# Fitting a nanobody to a charged helical face of a DUF6457 protein

This site on a DUF6457 domain-containing protein from Actinomycetes posed a problem of mixed chemistry. Acidic and basic side chains lay close together on its helices, interspersed with methionine and leucine, so a binder had to cover nonpolar surface without stranding charges away from water. All structures and binding effects described here were inferred by computation, not observed in experiments.

Target sequence: MSDEAKKMEIMGKWLDAVADELGLDATQYKANRDELLNLTAKIAHGPSRPGAPMTLFLIGLTSASSGEVSQAVTKIEELIERYEG

Starting nanobody: QVQLVQSGGGLVQAGGSLRLSCAASVRLSSIYDMGWYRQAPGKQRELVADITVSGTTAYADSGKGRFTISRDNAKNTVYLQMNRLKPEDTAVYYCHAFYYSGGYYKAWGQGTQVTVSS

Numbering runs sequentially along each chain and follows no antibody scheme. Each candidate was made from the working design, the best one up to that point, and compared with it.

## Y104F

The first candidate removed the hydroxyl from Tyr104 in the binder's CDR3. This tyrosine lay against target Met8, Asp34, Leu37 and Asn38, with a backbone hydrogen bond to Asn38. The predicted affinity with Y104F trailed that of the working design by a wide margin.

No reliable binding pose emerged. The hydroxyl apparently mattered, although the starting contacts did not show why.

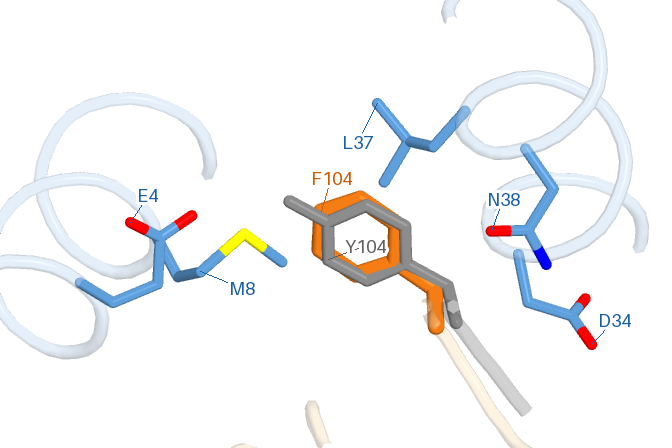
Y104F near target Glu4, Met8, Asp34, Leu37 and Asn38, with the old side chain gray, the new one orange and target residues blue. Each close-up shows one of several predicted models, with close polar atoms joined by dashes; the description keeps to bonds found in a majority of the models.

## Y32F

The same substitution came next in CDR1, where Tyr32 rested on target Glu4, Ala5 and Met8. The computed verdict on Y32F was an improvement, and it entered the working design.

Phe32 kept all three neighbors. The ring probably did the useful packing, while the hydroxyl may have cost energy to pull out of water.

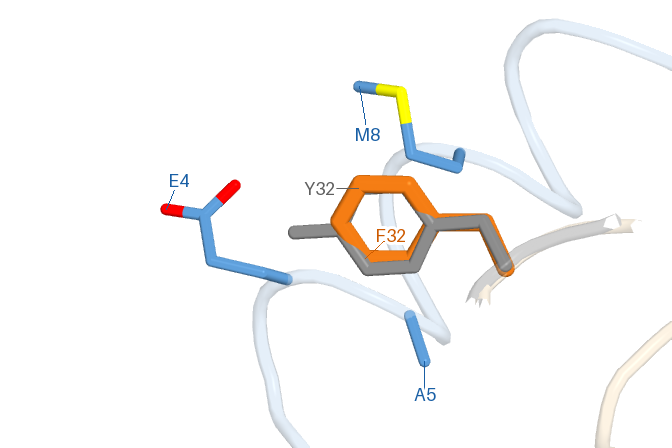
Y32F beside target Glu4, Ala5 and Met8.

## G103A

This change added a methyl group to CDR3 Gly103, which only grazed target Asn38. Compared with the working design, G103A was predicted to preserve affinity.

Alanine made equally marginal contact, suggesting room for a methyl but nothing for it to grip. Glycine stayed.

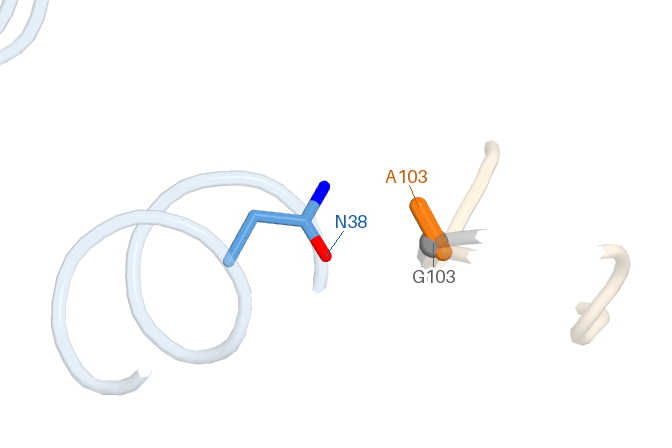
G103A beside target Asn38.

## F32R

Arginine replaced binder Phe32, the ring covering target Glu4, Ala5 and Met8. Modelled binding dropped sharply with F32R.

The binder could no longer be placed with confidence. Despite the nearby glutamate, a flexible cation was probably a poor substitute for a flat nonpolar surface.

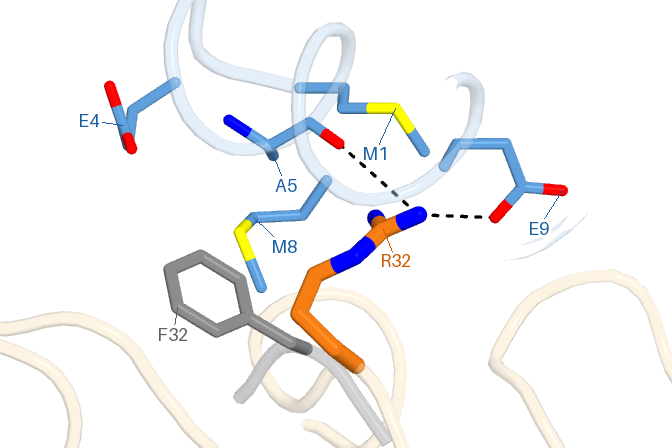
F32R with target Met1, Glu4, Ala5, Met8 and Glu9.

## F32Y+K106S

This candidate restored tyrosine at binder Phe32, over target Glu4, Ala5 and Met8, and shortened CDR3 Lys106 to serine. The lysine had hydrogen-bonded to the backbone of target Ala31 and held Asp34 through packing, a salt bridge and a backbone hydrogen bond. The pair's expected affinity fell below that of the working design.

Tyr32 now touched target Met8 and Glu9, and Ser106 made only a hydrogen bond to Asp34. Among other shifts, binder Thr52 lost target Glu9, binder Asp33 gained a salt bridge to target Lys30, and binder Asp61 approached the like-charged target Asp25. Losing the lysine's salt bridge plausibly hurt, but tyrosine had already fared worse at position 32, so the serine's share was unclear.

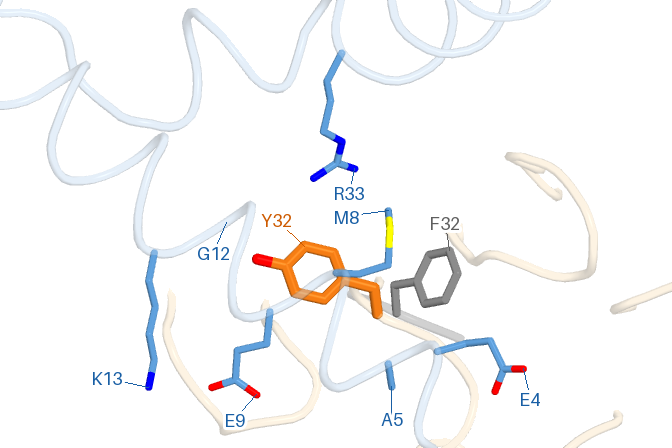
F32Y amid target residues including Glu4, Ala5, Met8 and Glu9.

## F98I+Y105F

Two CDR3 aromatics changed together: Phe98, which packed against target Met8, Arg33 and Asp34, and Tyr105, which just brushed Asp34. In the predictions, F98I+Y105F amounted to a setback.

Ile98 reached only Asp34, and Phe105 had no lasting contact. Binder Thr52 again lost target Glu9, while binder Asp33 and Leu47 gained contacts around target Lys30. The shorter reach of isoleucine was a likely cause, though it was never tested alone.

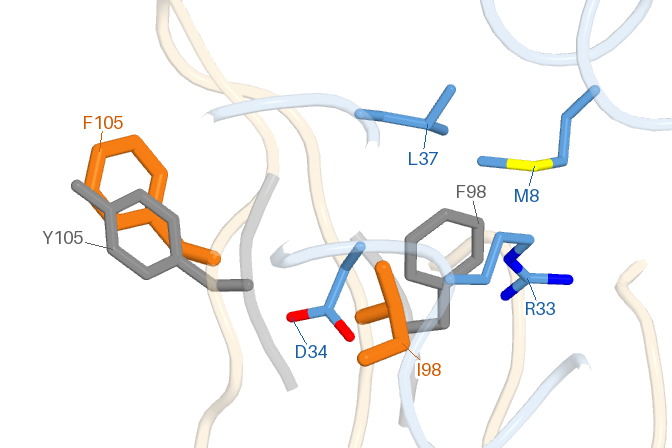
F98I+Y105F with target Met8, Arg33, Asp34 and Leu37.

## Y105G

Here binder Tyr105, in glancing contact with target Asp34, lost its whole side chain. Y105G was predicted to leave affinity about where it was.

Glycine still skimmed Asp34, so the ring seemed to contribute little to the interface. The change was not carried forward.

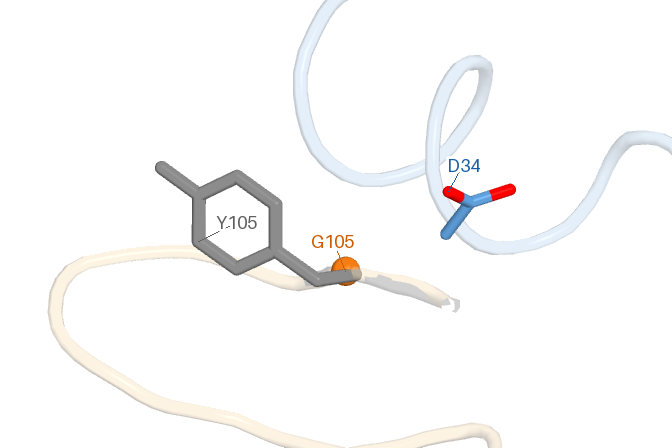
Y105G beside target Asp34.

## K106H

Histidine replaced binder Lys106, the partner of target Asp34 and the Ala31 backbone. With K106H, computed binding fell steeply.

No dependable pose was found. Histidine is shorter and mostly uncharged at neutral pH, so it probably could not reproduce the salt bridge. Since the serine candidate had kept a pose, the rigid ring may also have fitted badly.

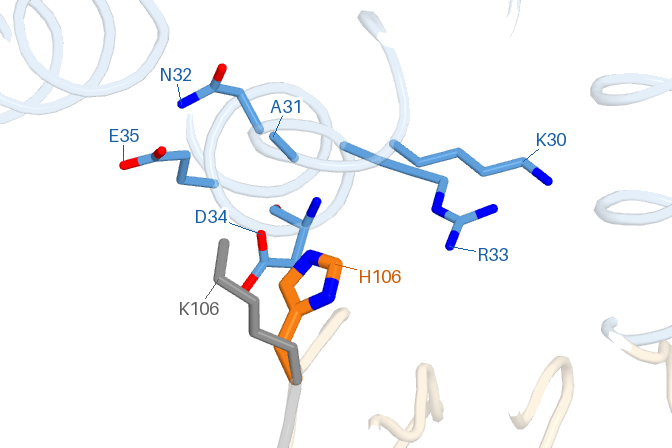
K106H laid onto the earlier design's pose, with target residues Lys30 through Glu35.

## D33E+T56R

This candidate lengthened CDR1 Asp33, which formed a salt bridge with target Arg33, and put arginine at CDR2 Thr56, which scarcely reached target Glu9. The predicted affinity conferred by D33E+T56R exceeded that of the working design, and both changes were kept.

Glu33 bridged target Lys30 as well as Arg33. Arg56 paired with target Glu9 and Asp16 and lay against Lys13. Each longer side chain reached two opposite charges, a plausible source of the gain, but their separate contributions remained unknown.

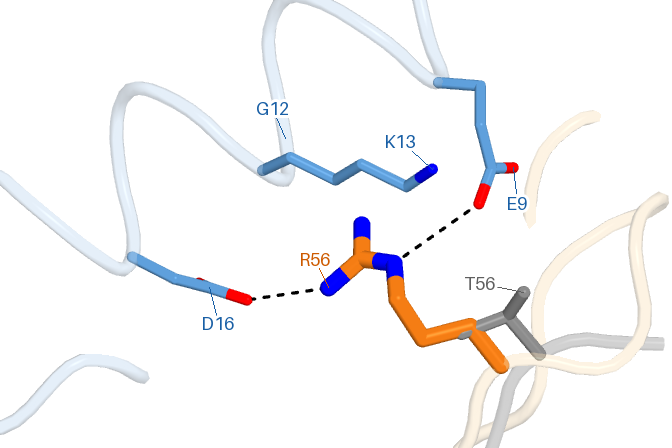
T56R with target Glu9, Gly12, Lys13 and Asp16.

## V53K

In CDR2, Val53 sat against target Met1 and was changed to lysine. The modelled result for V53K was a step backward.

Lys53 touched target Ala5 instead and formed no salt bridge. It seemingly traded a compact hydrophobic contact for a charge without a partner.

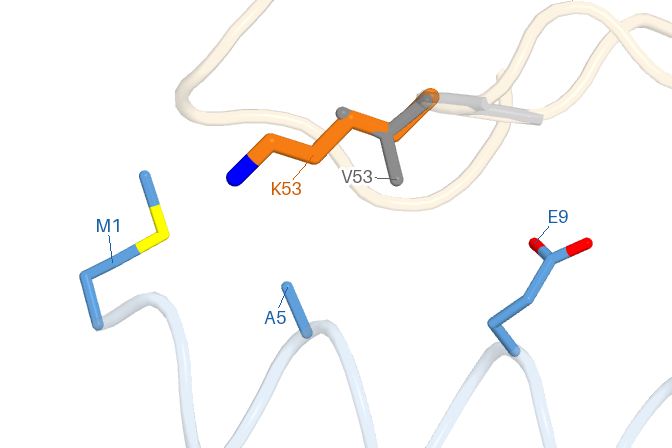
V53K with target Met1, Ala5 and Glu9.

## D50E

CDR2 Asp50, salt-bridged to target Lys30, was extended by one methylene. Relative to the working design, D50E was predicted to reduce affinity.

Glu50 made the same bridge, so the contacts did not explain the loss. Where aspartate already reached, extra length may have added only strain or flexibility.

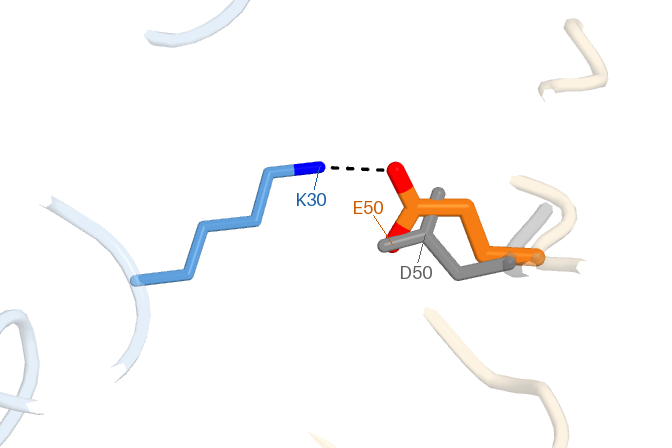
D50E beside target Lys30.

## Y104D

Aspartate replaced binder Tyr104, which contacted target Met8, Asp34, Leu37 and Asn38 and at this stage also hydrogen-bonded to Glu4. Expected binding plunged with Y104D.

The complex had no convincing pose. The change removed a broad packing surface and probably placed a negative charge near target Glu4 and Asp34.

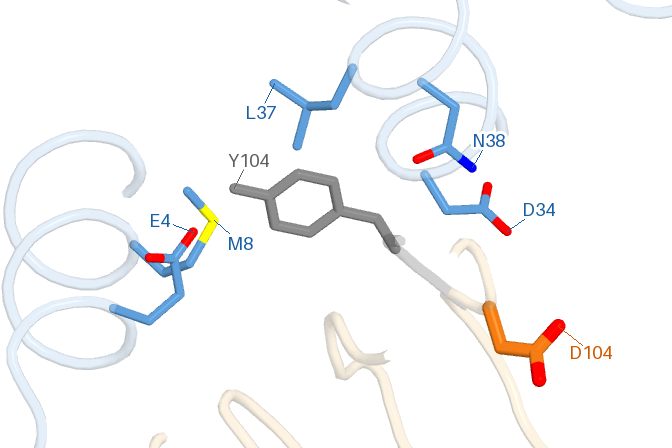
Y104D laid onto the earlier design's pose, with target Glu4, Met8, Asp34, Leu37 and Asn38.

## S54Y

CDR2 Ser54, which touched and hydrogen-bonded to target Glu9, became tyrosine. The computed affinity with S54Y surpassed that of the working design, and the change was adopted.

Tyr54 spread across target Met1, Ala5, Lys6 and Glu9. Wider packing at the target's N-terminal end apparently outweighed the lost hydrogen bond.

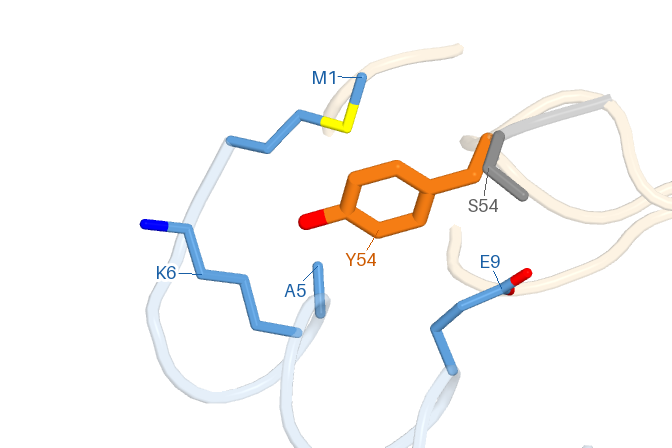
S54Y with target Met1, Ala5, Lys6 and Glu9.

## Y105K

This change put a positive charge at binder Tyr105, on the fringe of target Asp34. By prediction, Y105K was a neutral change, and it was not retained.

Lys105 hardly touched Asp34 and made no salt bridge. Binder Tyr100 lost its contact with target Glu4, and binder Lys106 its backbone hydrogen bond to Asp34, at no evident cost. Merely being near an opposite charge seemed insufficient.

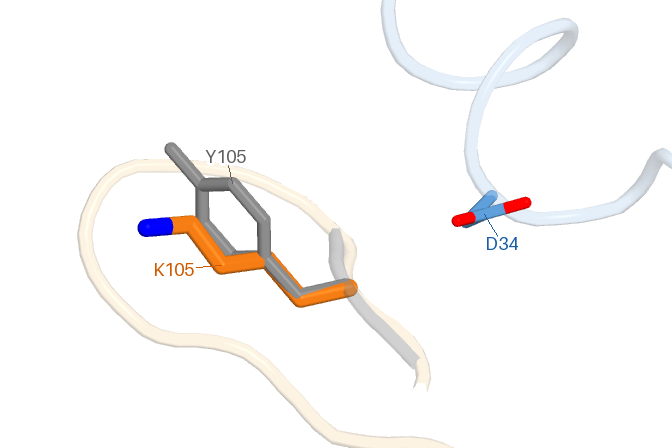
Y105K beside target Asp34.

## R56L+Y104M

Leucine replaced binder Arg56, which engaged target Glu9, Lys13 and Asp16, while methionine replaced binder Tyr104 over target Met8, Asp34, Leu37 and Asn38. R56L+Y104M was predicted to weaken affinity greatly.

No trustworthy pose remained. Losing the arginine's salt bridges may have contributed, but the earlier changes at position 104 suggested that losing the tyrosine could have been enough.

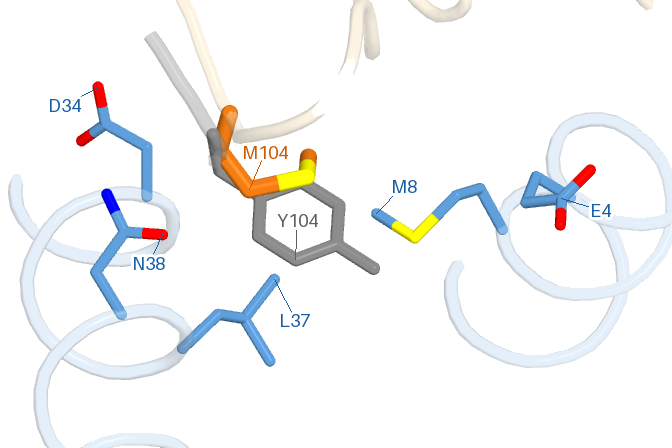
Y104M with target Glu4, Met8, Asp34, Leu37 and Asn38.

## F32I

Binder Phe32, still on target Glu4, Ala5 and Met8, was exchanged for the branched aliphatic isoleucine. Given F32I, modelled binding declined severely.

The nanobody adopted a different pose, with Ile32 against target Ala41, Lys42 and His45. Alongside the tyrosine and arginine results, this implied that the original patch needed an aromatic ring and that hydrophobicity alone would not do.

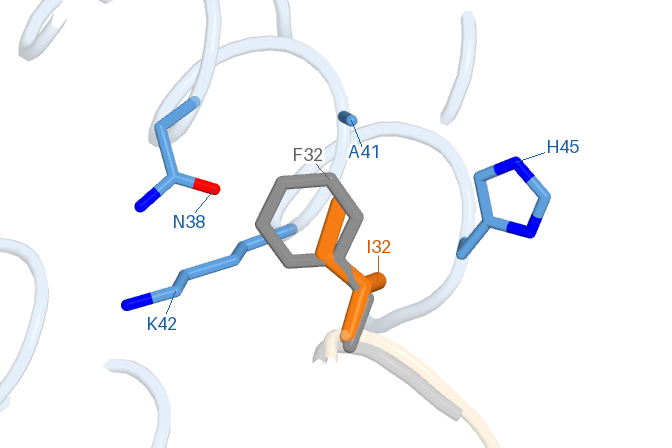
F32I with the old binder laid onto the new pose, showing target Asn38, Ala41, Lys42 and His45.

## Y54P

Proline replaced binder Tyr54, which covered target Met1, Ala5, Lys6 and Glu9. The affinity predicted for Y54P lagged far behind that of the working design.

Pro54 retained only Met1 and Glu9, and the pose shifted. Binder Thr52 lost its packing against target Glu9, Tyr100 its contact with target Glu4, and Lys106 its backbone hydrogen bond to target Asp34. Because the small serine had been tolerated here, proline's backbone constraint probably added to the cost of losing the aromatic ring.

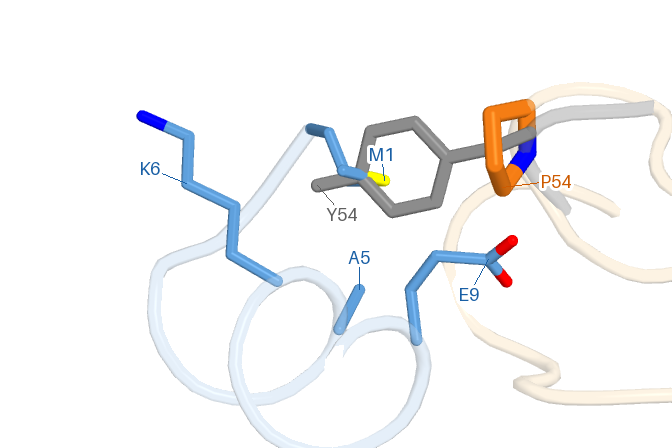
Y54P with target Met1, Ala5, Lys6 and Glu9.

## G103Q

Glutamine was placed at binder Gly103, at the edge of target Asn38. The computed outcome for G103Q was essentially a tie, so glycine remained.

Gln103 did pack against Asn38. That peripheral contact may have been worth no more than the cost of ordering a flexible side chain.

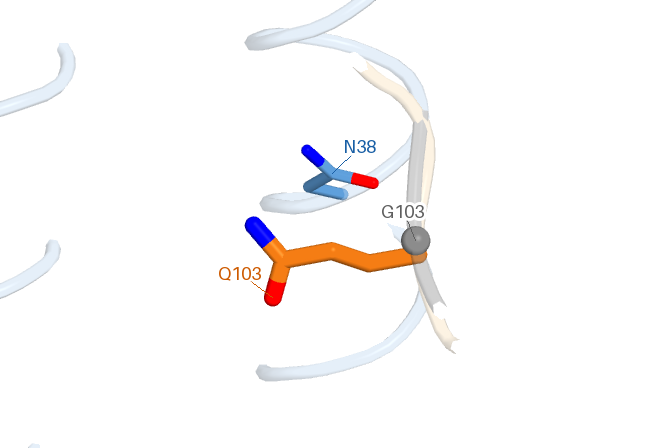
G103Q beside target Asn38.

## What this target wanted from a binder

The best design overall carried Y32F+D33E+S54Y+T56R. It was predicted to bind far better than the starting nanobody, and its interface was modelled with confidence.

Final sequence: QVQLVQSGGGLVQAGGSLRLSCAASVRLSSIFEMGWYRQAPGKQRELVADITVYGRTAYADSGKGRFTISRDNAKNTVYLQMNRLKPEDTAVYYCHAFYYSGGYYKAWGQGTQVTVSS

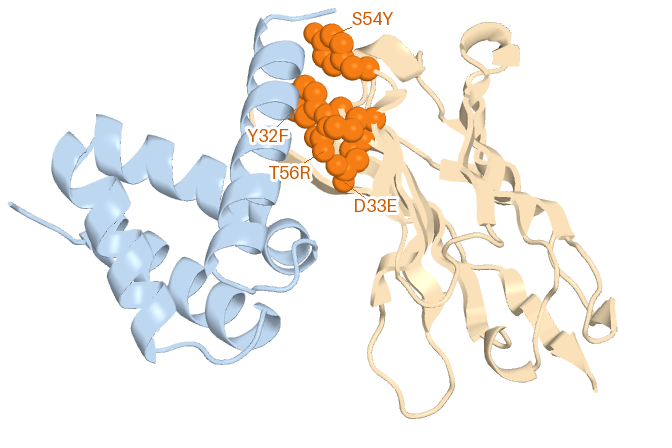
The whole final complex, with the target pale blue, the binder pale orange and the side chains that differ from the start as orange spheres.

The predictions favored aromatic rings around target Met8: phenylalanine at binder position 32, specifically tyrosine at 104 and, on less direct evidence, phenylalanine at 98. Binder Val53 and Tyr54 extended that cover toward target Met1.

Around this core, they favored complementary charges of suitable reach. Binder Asp50 paired with target Lys30, and binder Lys106 with target Asp34. Binder Glu33 and Arg56, whose benefit was seen only together, bridged target Lys30 and Arg33, and target Glu9 and Asp16, respectively.

The predictions argued against charged or aliphatic replacements for the core rings, lysine at binder position 53, proline at 54, a longer acid at 50 and histidine at 106. Binder positions 103 and 105 tolerated every single change tried there but offered no predicted gain.